Designing a nanobody against a Thiothrix PIN-like domain-containing protein

The target is a PIN-like domain-containing protein from Thiothrix: METPKRTNYILVDFENTQAIDLALIKNKPVVVILLIGEKQKHLPVTLVRQLLEFPDKVRLIESAGSGKNALDFILACQVGQLSQQDPAGFYHIVSKDKGFDPLVAHLKQQKIFAARHDAFAQIPLFVDQRTVSSNDKIQLLTEYFTKHAKNRPAKRTSLIAYINAVFAKQLPESEVLGLVQVLEQRKLITFNNHDKVSYCL

The starting nanobody, numbered sequentially along its chain: QVQLVESGGGLVQPGRSLRLSCAASGYTIRGVPMAWYRQAPGKQRELVASIYDEDQTQYADSVKGRFTISRDNGKNTVYLQMNSLKPEDTAVYYCNVDGEDYWGQGTQVTVSS

A model of the two together, with the target as the first chain:
Amino acid sequence: METPKRTNYILVDFENTQAIDLALIKNKPVVVILLIGEKQKHLPVTLVRQLLEFPDKVRLIESAGSGKNALDFILACQVGQLSQQDPAGFYHIVSKDKGFDPLVAHLKQQKIFAARHDAFAQIPLFVDQRTVSSNDKIQLLTEYFTKHAKNRPAKRTSLIAYINAVFAKQLPESEVLGLVQVLEQRKLITFNNHDKVSYCL
Amino acid sequence: QVQLVESGGGLVQPGRSLRLSCAASGYTIRGVPMAWYRQAPGKQRELVASIYDEDQTQYADSVKGRFTISRDNGKNTVYLQMNSLKPEDTAVYYCNVDGEDYWGQGTQVTVSS
Repeated sequence: METPKRTNYILVDFENTQAIDLALIKNKPVVVILLIGEKQKHLPVTLVRQLLEFPDKVRLIESAGSGKNALDFILACQVGQLSQQDPAGFYHIVSKDKGFDPLVAHLKQQKIFAARHDAFAQIPLFVDQRTVSSNDKIQLLTEYFTKHAKNRPAKRTSLIAYINAVFAKQLPESEVLGLVQVLEQRKLITFNNHDKVSYCL
Repeated sequence: QVQLVESGGGLVQPGRSLRLSCAASGYTIRGVPMAWYRQAPGKQRELVASIYDEDQTQYADSVKGRFTISRDNGKNTVYLQMNSLKPEDTAVYYCNVDGEDYWGQGTQVTVSS
């Protein structure tokens, strides 16, 4: 039995936010709508290649007319039409313009899930949670090593035991070893030929 | 490794309350829509409640006014407060990252006299 589907509608104010990596949408339940203002005369070749790769997921809409607010009105109209057709969708407005915040508030009153994001890559669907989760743990470990410099583990085995203790032994062994690898990859620690640990915090 | 672990299910009499919890590990729920789904025997899995952030919630019509979804981002946990339980609420309740294929193992809720 198929679970209920949730489409992410991503409306991009391209004049405001041109740093877009459409590779992020691969294998994701998204429809991307790029709103292009009348003054946008050129698109990067890399963006054009990505558009051709995702023809069923990405739409271009040109703003007819001039003026800094023309795109805003077309974006709002698009959100209104899509949210009526698919109220179960998640609606993402990509723009640094906080002038869209009243639109988001209006959608909330209609019980439509909506948010504004400053950047395309900041949409939570695109955040690699394994990397983000690992980064949070690395930050915590780094803070502990800094706070407790006299208690730093001296060898690989005691470092592993230390990390286990920091997370109350709730992490699988493979994840603990992975955190050691990330610490080393980022040059926050190094090991000598005898598995002694040095810290470069 | 993403894990969602539900707890708080059980056998209760009609009219009583239960509180379900969903603890996430290996996945940070802040800013991410979280949902409770349920599946009764022989039926399709259905949405019960979803929470996008602290002030954006959705409920199935059959549970509006009785169930409340909430989240504690600091504990990386989502809750479902179920009041005025009815036999029709009998199901396995699943925690889900809404819109993605991350599911818990489920917790049984049985409402019976």

None of these binders has been made or tested; all structures and binding effects are computed predictions.

1. Y27M/G31L, in the binder's CDR1 loop, leaves predicted binding unchanged. Neither tyrosine nor methionine at position 27 holds a steady contact with the target. G31 grazes target P124, and leucine also reaches target V127 and Q129, but only lightly. The starting design remains the current lead.

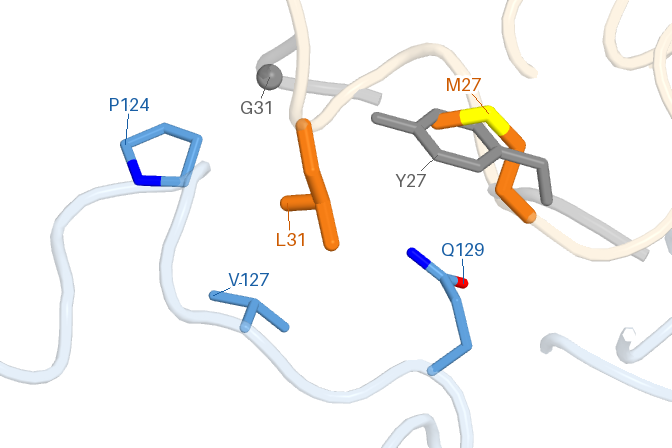
Y27M/G31L near target P124, V127 and Q129, with the old binder laid onto the new pose; old side chains are gray, new ones orange and target residues blue. The close-ups each come from a single predicted structure, whose polar contacts are dashed; the text follows the consensus of the predictions, so the two can differ.

2. Y52L/E100V makes no appreciable difference to predicted binding. In CDR2, Y52 lies against target F113, A114 and A115, while leucine meets target F90 and F113, plausibly trading one hydrophobic fit for another. In CDR3, valine only brushes target L125, where E100 packs.

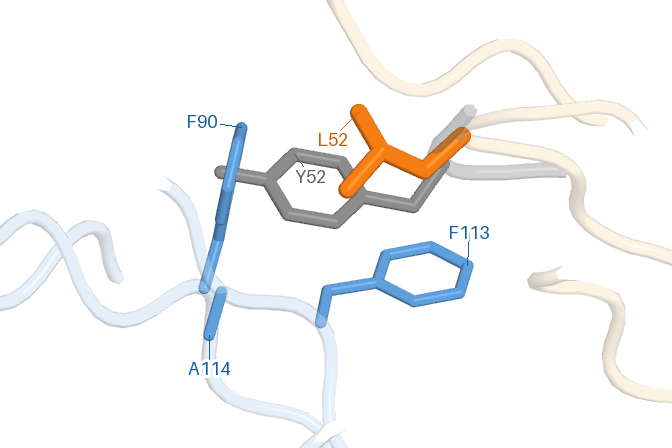
Y52L with target F90, F113 and A114, the old binder overlaid on the new pose.

3. P33W/S50D is a far poorer predicted binder. In the current lead, P33 rests on target F90 and S50 on target F113. The variant has no reliable pose, so its contacts cannot be read. Tryptophan may be too bulky, or aspartate's charge costly to bury beside aromatic rings, but the two effects cannot be separated.

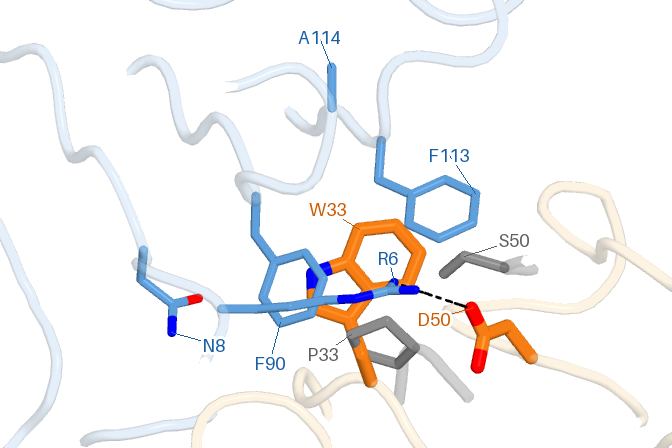
P33W/S50D with target R6, N8, F90, F113 and A114.

4. E100R is predicted to boost binding and becomes the current lead. Arginine keeps the packing against target L125 and adds a hydrogen bond to the backbone of target P124. Unlike glutamate, it can donate to a backbone carbonyl, which may explain the gain. The pose also shifts and engages CDR1: binder G26 and T28 form backbone-to-backbone hydrogen bonds with target T131 and Q129, respectively, and binder V32 settles against Q129.

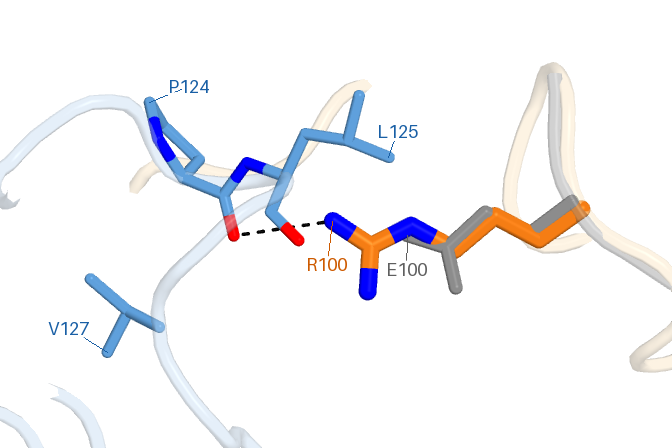
E100R with target P124, L125 and V127.

5. With V32T/R100T, predicted binding is unchanged. T32 gives up the packing on target Q129 and skims target P124, while T100 loses arginine's contacts and just reaches target T3. The contacts do not explain why these losses are tolerated. The current lead keeps V32 and R100.

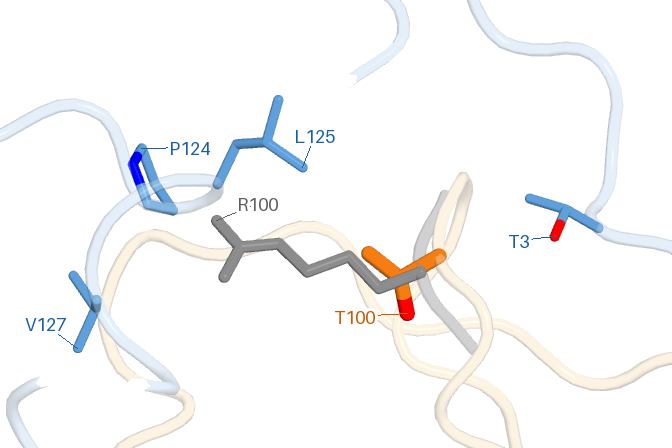
R100T with target T3, P124, L125 and V127.

6. R30H/D55N neither boosts nor diminishes predicted binding. Histidine, like arginine, makes only glancing contact with target Q129, and neither residue at CDR2 position 55 has a steady partner in these poses. Removing the two charges therefore probably costs little.

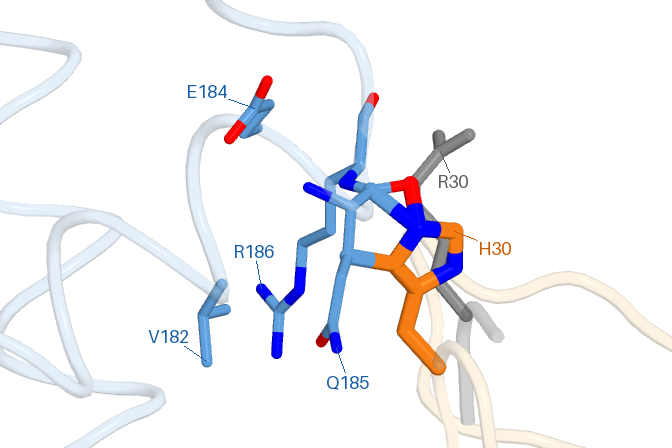
R30H with target V182, E184, Q185 and R186.

7. V32N is about as good a predicted binder as the current lead and is not kept. Valine's packing against target Q129 gives way to faint contacts with target P124 and L125. The backbone hydrogen bonds of binder G26 and T28 disappear, as does binder Y27's packing on Q129, suggesting that these contacts are dispensable here.

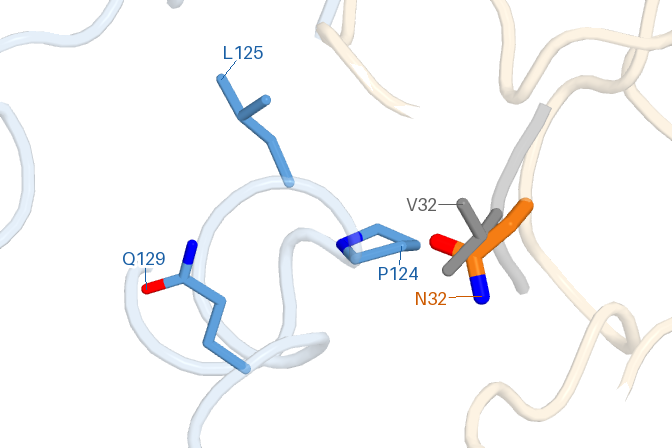
V32N with target P124, L125 and Q129.

8. T28Y leaves predicted binding where it is. The backbone hydrogen bond from this CDR1 position to target Q129 survives, and the ring adds packing against target T131, L171, P172 and E175. Covering more surface does not by itself make a better design.

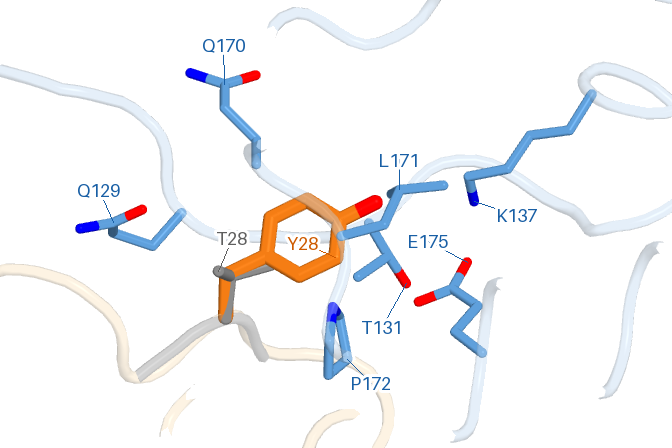
T28Y with target Q129, T131, L171, P172 and E175, the old binder overlaid on the new pose.

9. Predicted binding is unchanged by G26F. Both residues hydrogen bond through their backbone to that of target T131. Such a bond needs no particular side chain, and the added ring finds no packing partner.

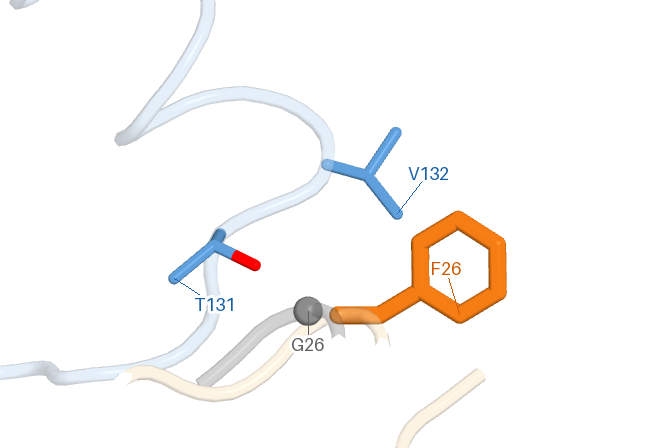
G26F with target T131 and V132.

10. R30H/Y52T is predicted to diminish binding. H30 moves from the edge of target Q129 to pack and hydrogen bond with target Y144, and binder G26 and T28 lose their backbone bonds. Y52 covers target F113 and A115, whereas the smaller threonine meets F90 and F113. Since R30H is tolerated in variant 6 and leucine at 52 in variant 2, lost hydrophobic bulk at 52 is the likelier cause, though it is not isolated.

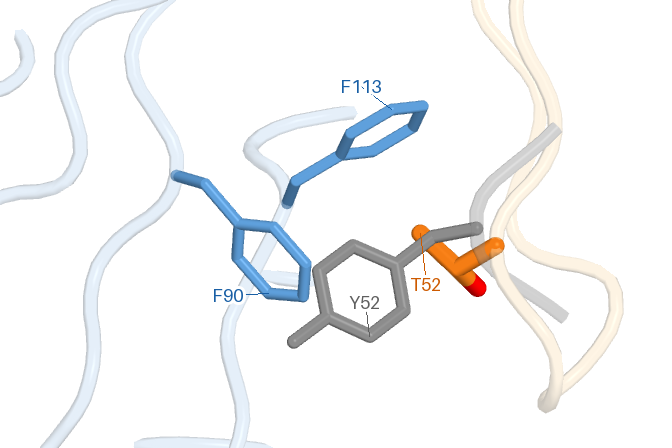
Y52T with target F90 and F113, the old binder overlaid on the new pose.

11. I51V has no clear effect on predicted binding. Either side chain at this CDR2 position only grazes target F113, so trimming one carbon removes little from the interface, although the pose shifts.

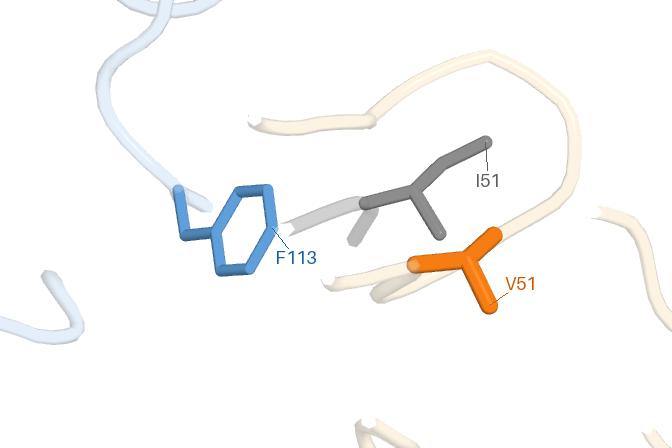
I51V with target F113.

12. S50W is less likely to bind, by the model. Serine sits against target F113, while tryptophan spreads over target R6, F90 and F113. As the pose shifts, binder Y52 loses its packing on F113, and binder Q58 its hydrogen bond to the backbone of target K111. The large ring seems to displace its neighbors from useful contacts.

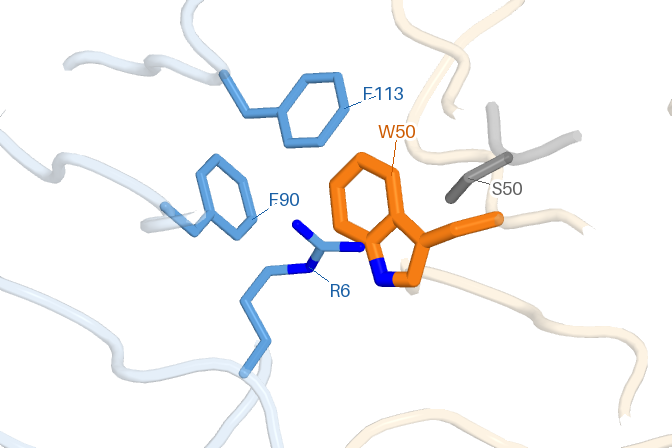
S50W with target R6, F90 and F113.

13. With V32I, predicted binding holds steady. Isoleucine preserves valine's contact with target Q129 and extends to target P124. Elsewhere, binder D101 loses a hydrogen bond to target T3 and binder W103 comes off target P4, perhaps offsetting the added packing.

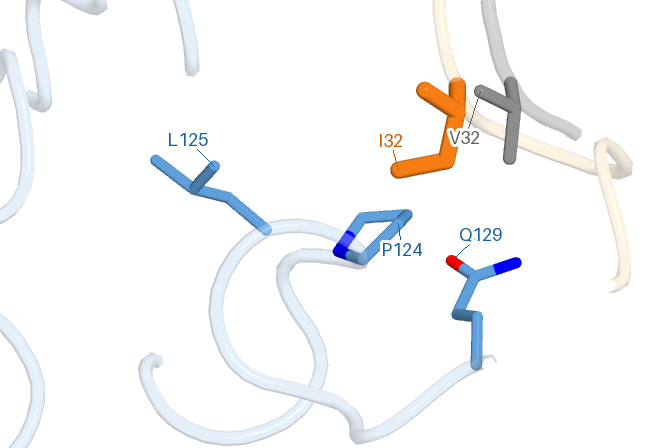
V32I with target P124, L125 and Q129.

14. Y27G reduces predicted binding. Tyrosine now lies against target Q129, whereas glycine has no steady contact, and binder G26, T28 and V32 lose their hold on target T131 and Q129. Variant 7 sheds similar contacts without penalty, so those losses are an incomplete explanation. Glycine may also make CDR1 too flexible, which would fit the tolerance of methionine in variant 1.

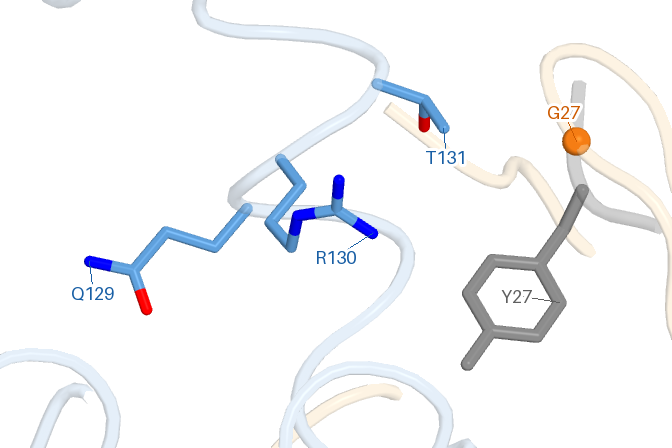
Y27G with target Q129, R130 and T131.

15. T28I/P33L is a better predicted binder and becomes the current lead, with E100R carried along. I28 retains the backbone bond to target Q129 and adds packing against target T131 and Q170. Where proline meets only target F90, L33 spans target R6, F90 and F113. In the shifted pose, binder S50 gains a hydrogen bond to target R6, and binder Q58 and R100 gain bonds to the backbones of target P87 and L125, respectively. Leucine plausibly fills the aromatic patch without crowding it, but neither replacement can take the credit alone.

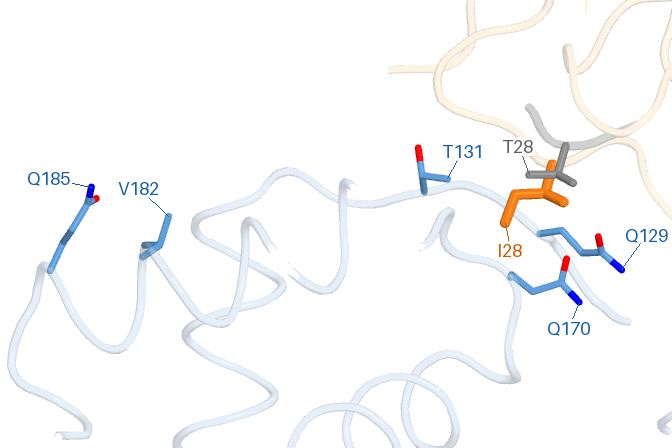
T28I with target Q129, T131, Q170, V182 and Q185.

16. V32N, made on this new background, improves predicted binding and becomes the current lead. Local contacts explain little: valine now only brushes target Q129, and asparagine brushes Q129 and P124. The pose shifts, however, so that binder R30 forms a salt bridge with target E143 and binder I28 trades target Q170 for F167, while binder R100 loses a salt bridge to target D128. The gain may come from this repositioning. The same replacement is neutral in variant 7, so its effect depends on the surrounding sequence.

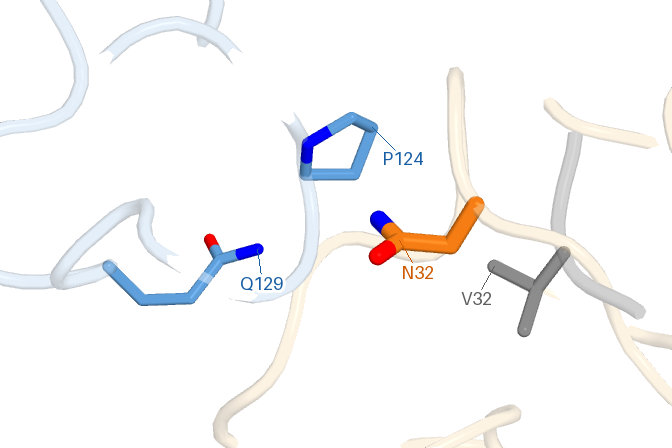
V32N with target P124 and Q129.

17. Predicted binding is reduced by D55E/R100Q. In the current lead, D55 packs against target K108 and forms a salt bridge with it; the longer glutamate has the same charge but no steady contact. R100 hydrogen bonds to the backbones of target P124, L125 and V127, whereas glutamine keeps only the L125 bond and adds one to target K28. Binder I28 also leaves target F167. Either replacement could be responsible, and neither is kept.

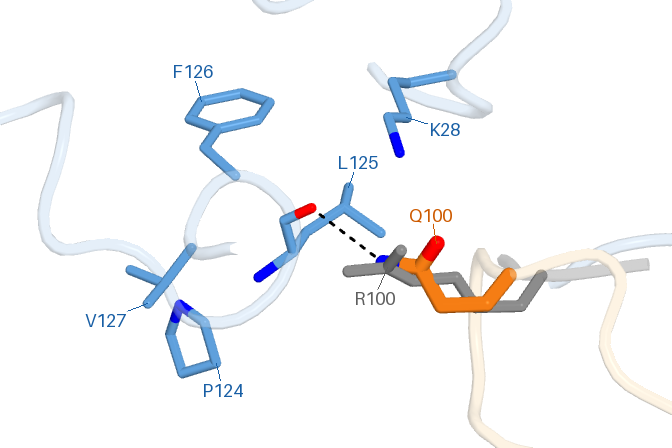
R100Q with target K28, P124, L125, F126 and V127.

The best design overall is variant 16, which carries T28I/V32N/P33L/E100R. It is a far better predicted binder than the starting nanobody, and its interface is modelled with confidence.

Its sequence: QVQLVESGGGLVQPGRSLRLSCAASGYIIRGNLMAWYRQAPGKQRELVASIYDEDQTQYADSVKGRFTISRDNGKNTVYLQMNSLKPEDTAVYYCNVDGRDYWGQGTQVTVSS

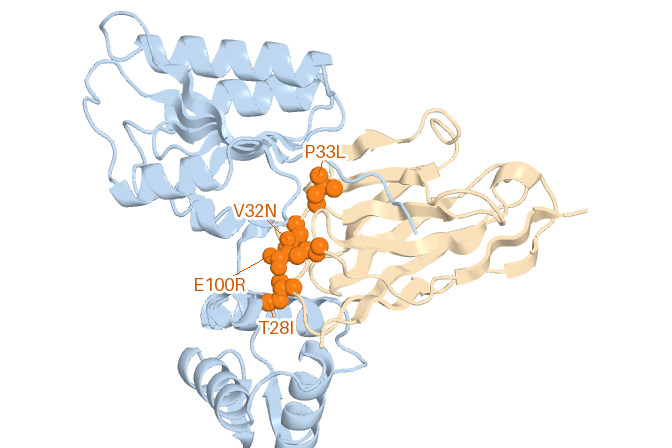
The whole final complex, with the target pale blue, the binder pale orange and side chains that differ from the start as orange spheres.

The predictions favor a binder that covers target F90 and F113 with well-fitted side chains: leucine at 33, a small serine at 50 and a sizeable hydrophobic residue, tyrosine or leucine, at 52. Polar contacts surround this patch. Binder D98 pairs with target R6 and binder D55 with target K108, while binder Q56 and Q58 hydrogen bond to the target's backbone. At binder position 100, arginine is favored over glutamate as a long hydrogen-bond donor to the backbone of target P124, L125 and V127, although threonine is tolerated in one paired variant.

In CDR1, the model favors tyrosine at 27 against target Q129, isoleucine at 28 against target L140 and F167, and asparagine at 32 once I28 and L33 are present. The final pose also pairs binder R30 with target E143, and sets binder framework residues D72 and G74 to N76 against target E143, Y144, K147 and H148, though no variant probes those framework contacts.

The predictions argue against tryptophan at binder position 50 and glycine at 27, and against the pairs P33W/S50D, R30H/Y52T and D55E/R100Q. Adding aromatic rings at 26 or 28 brings no predicted benefit.